The target is glutaredoxin, a small thiol-disulfide redox protein, and the binder is a nanobody.

Target sequence: MVEIIGSKYCLACRKLCETLDNRDIKYTFYDAFVPNERYVILQKIAEDEGYIAHPIAFYNGECLGEGVSVLSRIDKRLEEE

Starting nanobody: QVQLQESGGGLVQPGGSLRLSCAASGGTISNSVMSWVRQAPGEGREWVSSIWVAEGVTFYADSVKGRFTIARDNVKNTLYLLMDSLKSDDTAVYYCAKLDIDPGYRARMHWGQGTQVTVSS

Predicted complex (target, then binder):
Amino acid sequence: MVEIIGSKYCLACRKLCETLDNRDIKYTFYDAFVPNERYVILQKIAEDEGYIAHPIAFYNGECLGEGVSVLSRIDKRLEEE
Amino acid sequence: QVQLQESGGGLVQPGGSLRLSCAASGGTISNSVMSWVRQAPGEGREWVSSIWVAEGVTFYADSVKGRFTIARDNVKNTLYLLMDSLKSDDTAVYYCAKLDIDPGYRARMHWGQGTQVTVSS
Repeated sequence: MVEIIGSKYCLACRKLCETLDNRDIKYTFYDAFVPNERYVILQKIAEDEGYIAHPIAFYNGECLGEGVSVLSRIDKRLEEE
Repeated sequence: QVQLQESGGGLVQPGGSLRLSCAASGGTISNSVMSWVRQAPGEGREWVSSIWVAEGVTFYADSVKGRFTIARDNVKNTLYLLMDSLKSDDTAVYYCAKLDIDPGYRARMHWGQGTQVTVSS
């Protein structure tokens, strides 16, 4: 399961989501400006691993990293499953 | 470096009220998303409430809606949680959290040390 944290004002976050939509990859996007329990948990996991730059992606709860590189890491994890 | 210090916790009977405070230093809260998050013994952290400090827009978990009120005082640089109609399920350590997002969309969450709230029947 792909999960993404970011913000609605972040162009890189919007571009990532558009790319995932175009590839029919299912994901959940959590917006820092519409906070909920899952966002807070995921943000803490990312910071504990040293990632703070939105977008930050997760696969089955595992942080894949931050920024522009998360797309290739999502692709890699989906290929391995 | 932003530092957050919670206070105002204590022992209260069911149906009682408390006001928690979170004093911020080393940075203003005025451009942040501020949150209260709680953790009961043996459980994970549970989000309680958030506020967009600049706009005053508030958000609440379903479990606290109608009973808790988040508020801020930008002059005192302080976040509050007004808790009414307390239940034993509200027993937890309550943490204040400050989310800062810079223009490069780097997000940092700053956490306080927590304040204990115990609702004892």

The site combines target loop residues (S7, Y9, C10, A32 to N36, and I52 to H54) with helical ones (E37, Y39, V40, Q43, K44 and E47). Numbering runs sequentially along each chain and follows no antibody scheme. All structures here are modelled, and every verdict on binding is a prediction drawn from them, with nothing measured.

Each mutant is made from the running best. At first that is the starting nanobody, which has no reliable placement on the target.

## Mutant 1: F59L, Y105R, R106F, A107M

The variant with F59L in CDR2 and Y105R, R106F and A107M in CDR3 is predicted to perform worse than the running best. It shifts a positive charge along the loop and rearranges the hydrophobic side chains. Neither design docks convincingly, so no contact explains the drop.

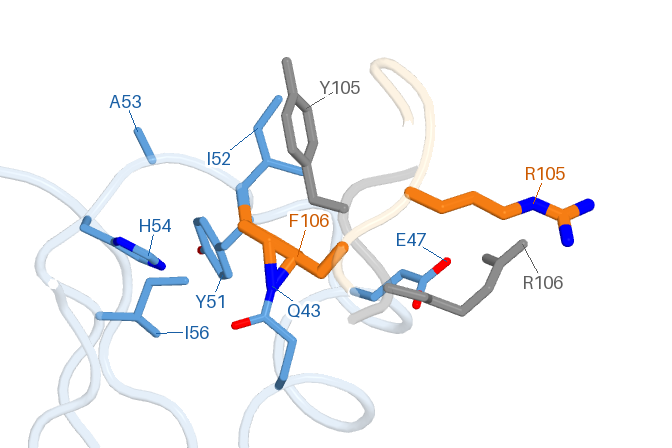
Binder changes R106F and Y105R near target Q43, E47, I52 and H54, with the old binder laid onto the new pose, old side chains in gray, new ones in orange and target residues in blue. Throughout, dashed lines are the polar contacts of just the one model drawn; the text follows the consensus of the predictions, so the two can differ.

## Mutant 2: S50Y

Carrying S50Y, the binder is impaired in predicted binding relative to the running best. A small polar CDR2 side chain becomes a large aromatic one, and the binding mode remains unresolved.

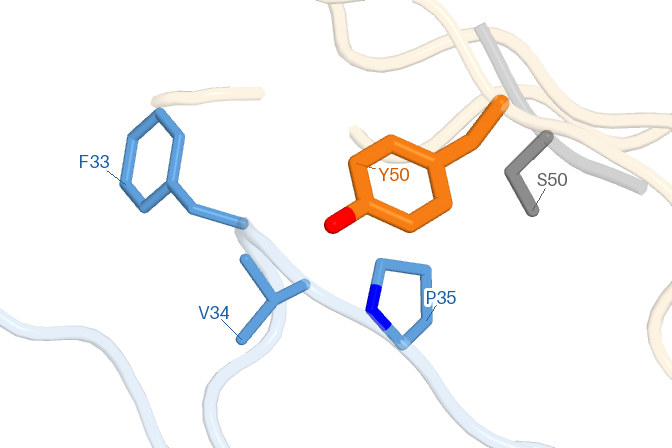
Binder change S50Y with target F33, V34 and P35.

## Mutant 3: S50V

Judged against the running best, the S50V variant's modelled hold is looser. Valine adds much less bulk than tyrosine, yet it also loses to serine. Without a trustworthy pose, the reason stays open.

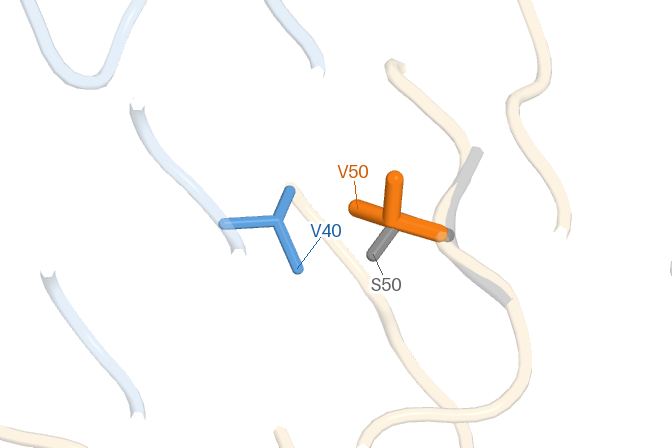
Binder change S50V with target V40, the old binder laid onto the new pose.

## Mutant 4: R106M

For R106M, predicted binding is lower. Methionine keeps a long, flexible side chain in CDR3 while removing the charge, and the nanobody still finds no definite seat.

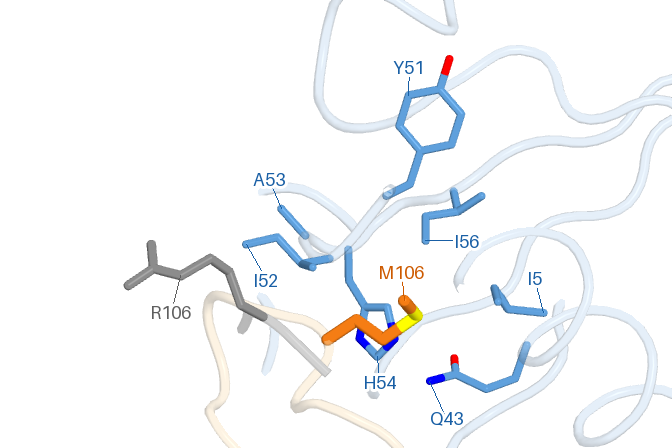
Binder change R106M near target Y51, I52, A53 and H54.

## Mutant 5: A107E

The A107E variant is expected to do worse than the running best. A methyl group in CDR3 gives way to a larger, charged side chain. Glutamate is generally costly to bury, but the placement is too uncertain to say whether that applies here.

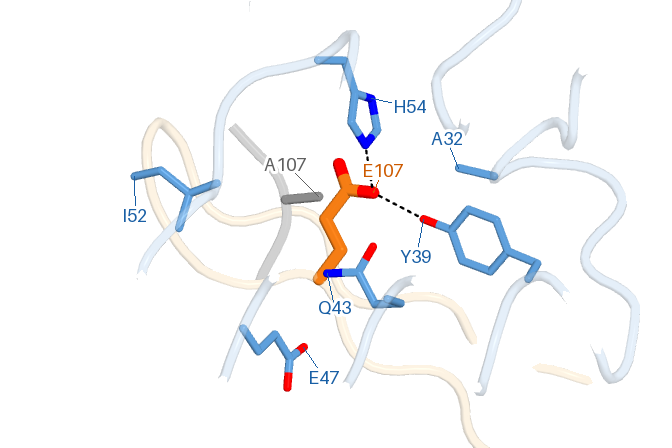
Binder change A107E near target Y39, Q43, I52 and H54.

## Mutant 6: F59I

With F59I, computed binding is impaired. This CDR2 position stays hydrophobic but trades a flat ring for a branched chain. There are no dependable contacts to compare.

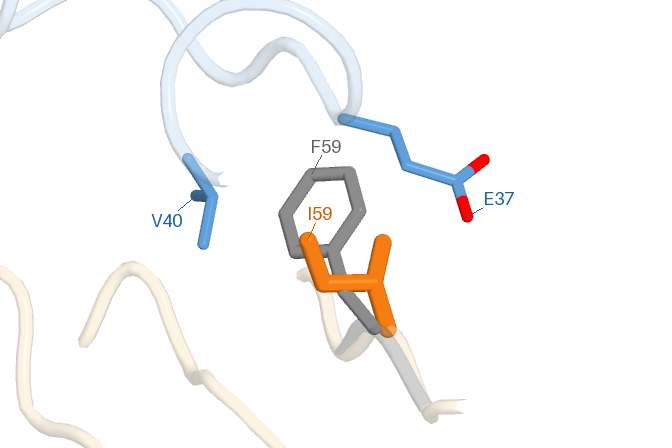
Binder change F59I with target E37 and V40, the old binder laid onto the new pose.

## Mutant 7: V33F, S50I, Y105I, R108N

With V33F, S50I, Y105I and R108N together, the modelled grip is looser than that of the running best. All three CDRs gain hydrophobic character and CDR3 loses a charge, but no clear binding mode emerges. The loss cannot be assigned to any one change.

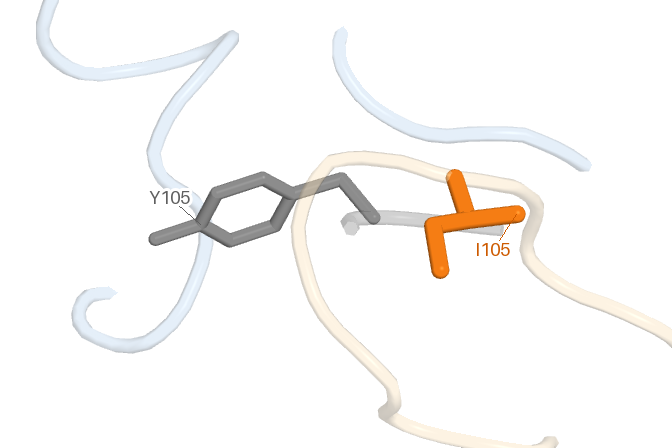
Binder change Y105I, the old binder laid onto the new pose, with no target residue close enough to draw.

## Mutant 8: Y105L

For Y105L, expected binding is lower. Leucine removes both the hydroxyl and the aromatic ring from this CDR3 position, and the complex remains poorly defined.

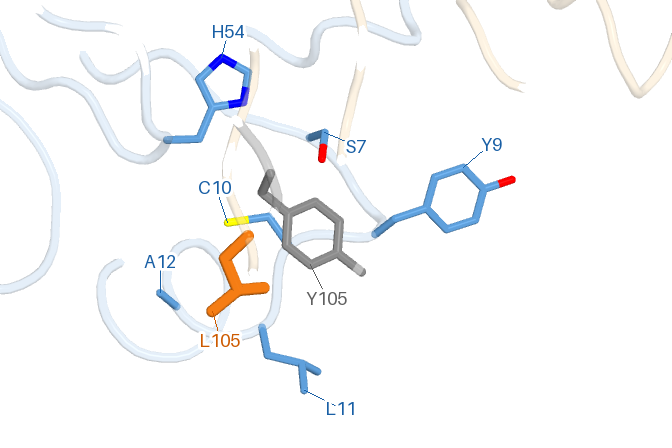
Binder change Y105L near target S7, Y9, C10 and H54.

## Mutant 9: Y105F, R106K, A107I, R108G

The variant combining Y105F, R106K, A107I and R108G is predicted to fare worse than the running best. This CDR3 stretch loses a hydroxyl and both arginines, while gaining a lysine, a branched side chain and a flexible glycine. Again there is no credible pose to interpret, and the starting nanobody remains the running best.

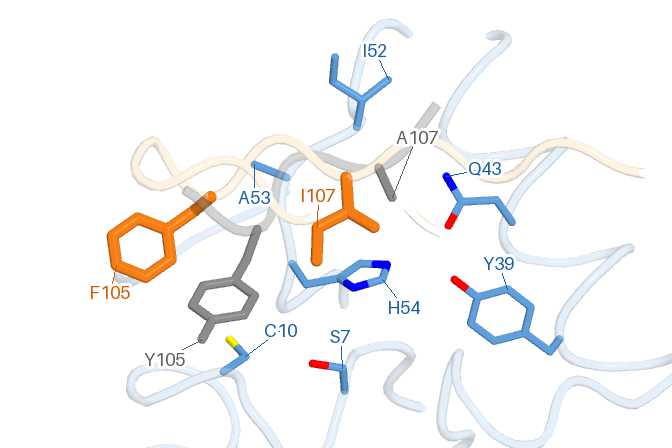
Binder changes Y105F and A107I near target C10, Y39, Q43, I52 and H54.

## Mutant 10: Y105F

Carrying Y105F alone, the binder is greatly improved in predicted binding and becomes the running best. It now has a well-defined pose. Binder F105 rests against target Y9 and C10, and its backbone hydrogen-bonds to the backbone of target H54.

Only a hydroxyl has gone, which suggests that this spot prefers a plain hydrophobic ring. Leucine lost ground in mutant 8, so ring shape or size probably matters too. Mutant 9 also contained Y105F, meaning its other changes together masked a large benefit.

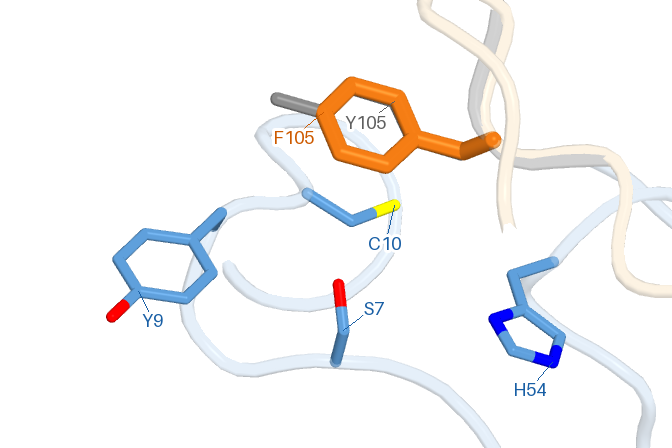
Binder change Y105F with target S7, Y9, C10 and H54.

## Mutant 11: W52L

Judged against the running best, the W52L variant's predicted hold is firmer, and the change is carried forward. In CDR2, tryptophan touches target K8, Y9 and F33, whereas leucine keeps only the contact with target F33.

Touching more residues is evidently no guarantee of a better design. The smaller side chain may fit more comfortably against that aromatic ring, though the contacts alone do not establish this.

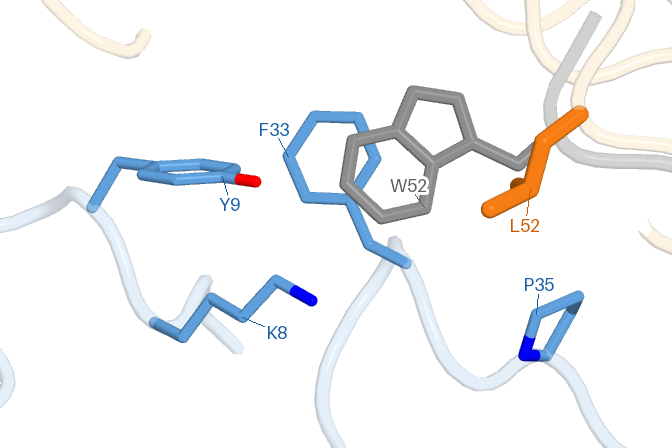
Binder change W52L with target K8, Y9, F33 and P35.

## Mutant 12: M109F

For M109F, predicted binding is about steady, so the running best keeps methionine. This CDR3 residue lies against target Q43 and has a backbone hydrogen bond to target E47. Phenylalanine preserves both and also reaches target V40.

Elsewhere, binder V33 loses touch with target P35, and binder W111 with target V40. The gain and the losses plausibly cancel.

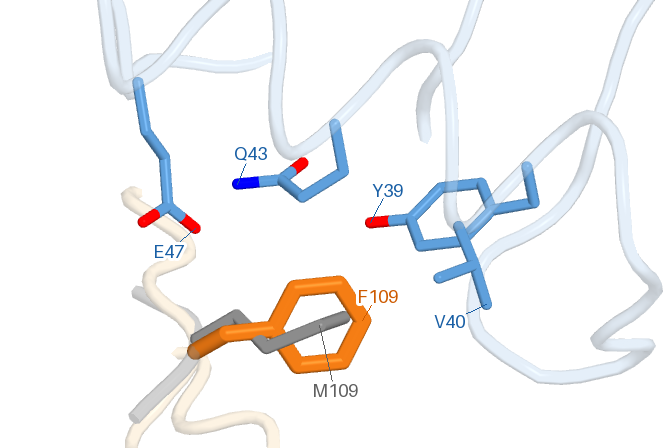
Binder change M109F with target Y39, V40, Q43 and E47.

## Mutant 13: V33F, L52Y, L99A, R108I

The variant with V33F, L52Y, L99A and R108I is predicted to perform far worse than the running best, and it can no longer be placed reliably. All of these positions are in the running best's interface. Binder V33 meets target F33 and P35, binder L52 meets target F33, binder L99 meets target Y39 and Q43, and binder R108 meets target I52.

The new rings might crowd target F33, and alanine might leave a gap against the helix. No single change is isolated as the cause.

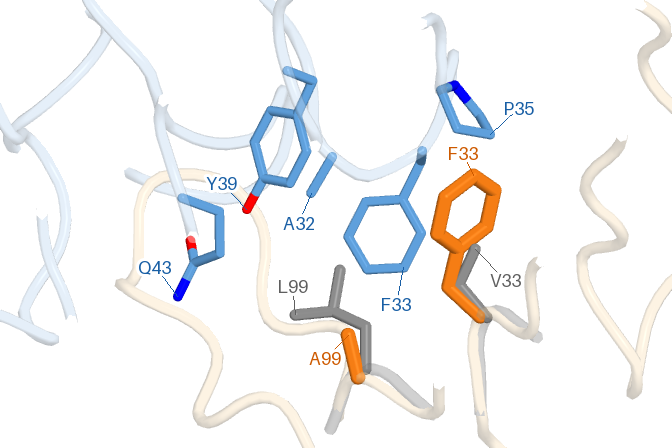
Binder changes V33F and L99A near target F33, P35, Y39 and Q43, the variant laid onto the earlier design's pose.

## Mutant 14: F105Y

Carrying the reversion F105Y, the binder is severely impaired in computed binding, so phenylalanine stays. Tyrosine retains the packing with target Y9 and C10 and the backbone pairing with target H54. It even adds a hydrogen bond to the backbone of target Y9.

Those contacts do not account for the loss. One possibility is that the new bond fails to repay the cost of stripping water from the hydroxyl. The preference for phenylalanine now holds with either tryptophan or leucine at binder position 52.

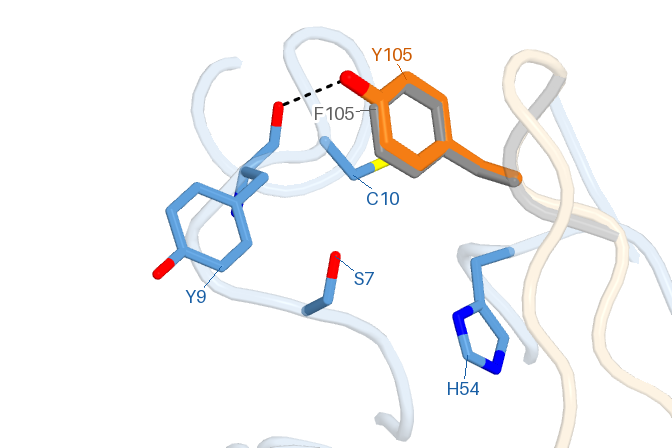
Binder change F105Y with target S7, Y9, C10 and H54.

## Mutant 15: S30I, V53A, V57E, M109F

With S30I, V53A, V57E and M109F, the modelled hold is firmer, and all four changes pass into the running best. Binder position 30 in CDR1 and positions 53 and 57 in CDR2 make no persistent target contact before or after. Binder F109 keeps methionine's interactions with target Q43 and E47 and adds target V40, which binder W111 again loses.

The contacts do not clearly explain the gain. M109F alone was about neutral, so the other changes presumably contribute indirectly or in combination with it. Binder V33 does stay against target P35 this time, which may help.

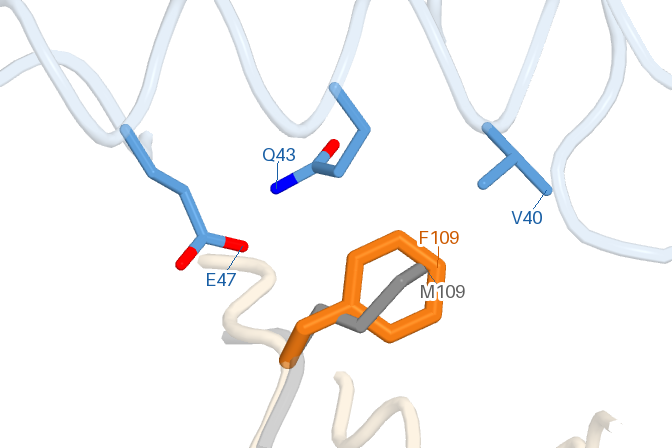
Binder change M109F with target V40, Q43 and E47.

## Mutant 16: L52I, F59T, L99F, F109E

For L52I, F59T, L99F and F109E together, predicted binding is far lower, and the defined pose disappears. In the running best, binder L52 sits against target F33, and binder F59 against target V34 and P35. Binder L99 and F109 cover the target helix at Y39, V40 and Q43.

Threonine gives up a broad hydrophobic surface, while glutamate would bring a negative charge close to target V40 and E47. Either could hurt, as could the altered shapes at binder positions 52 and 99.

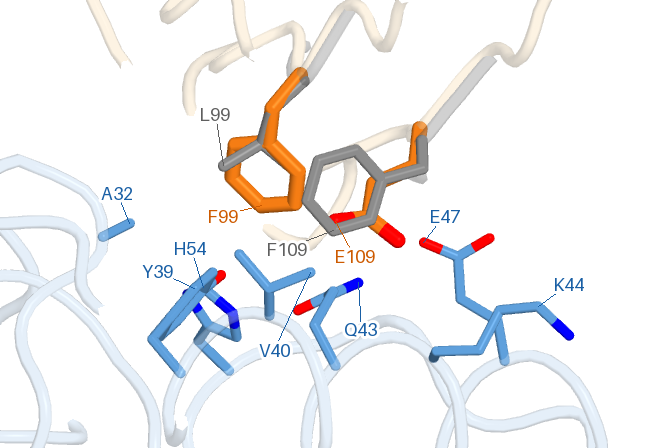
Binder changes F109E and L99F near target Y39, V40, Q43 and E47, the variant laid onto the earlier design's pose.

## Mutant 17: F109I

The F109I variant is expected to perform far worse than the running best. Phenylalanine lies over target V40 and Q43, with a backbone hydrogen bond to target E47, but isoleucine leaves no dependable binding mode.

Since methionine and phenylalanine both serve here, hydrophobicity alone seems insufficient. Isoleucine branches next to the backbone and has less reach, which may disturb the loop or its fit to the helix.

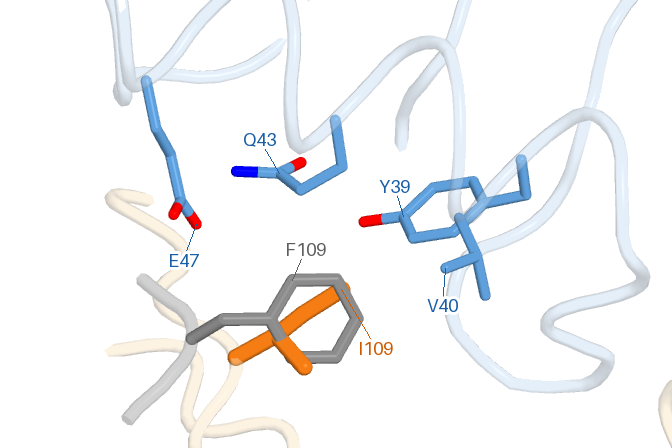
Binder change F109I with target Y39, V40, Q43 and E47.

## The overall best design

Mutant 15 is the overall best, carrying S30I, W52L, V53A, V57E, Y105F and M109F. It is predicted to bind far better than the start, through a confidently modelled interface.

Final sequence: QVQLQESGGGLVQPGGSLRLSCAASGGTIINSVMSWVRQAPGEGREWVSSILAAEGETFYADSVKGRFTIARDNVKNTLYLLMDSLKSDDTAVYYCAKLDIDPGFRARFHWGQGTQVTVSS

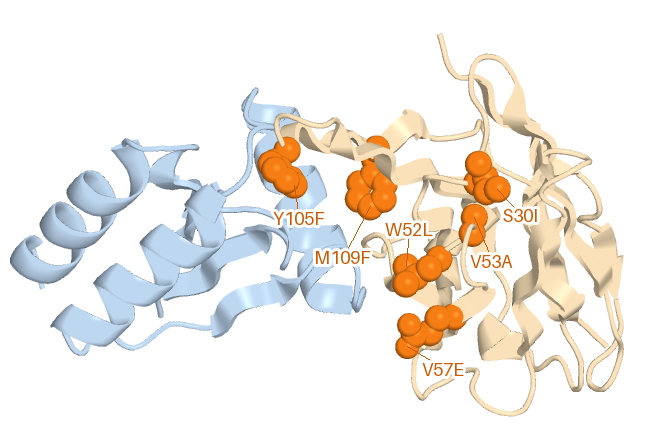
The whole final complex, with the target pale blue, the binder pale orange and side chains that differ from the start as orange spheres.

## What this target wants from a binder

The predictions most clearly favor phenylalanine at binder position 105, against target Y9 and C10. The neighboring CDR3 residues follow the target's I52 to H54 loop: binder R106 contacts target I52 and A53, and binder R108 contacts target I52. The small binder A107 touches target H54 and makes backbone hydrogen bonds with target I52 and Q43.

Around target F33 to P35, the favored surface is mostly hydrophobic, built from binder V33, L52, F59 and I101 alongside a small S50. Leucine is preferred to tryptophan at binder position 52.

Along the target helix, the predictions favor keeping binder L99 and having phenylalanine or methionine at binder position 109. Binder framework residue W47 also covers target N36, E37 and V40, although no mutant tests it.

The clearest things to avoid in the binder are tyrosine at 105, despite its extra hydrogen bond, and isoleucine at 109. Replacing several packing residues at once also fares badly in the predictions. S50Y, S50V, F59I, Y105L, R106M and A107E are disfavored too, though each was tried only on a nanobody without a reliable pose.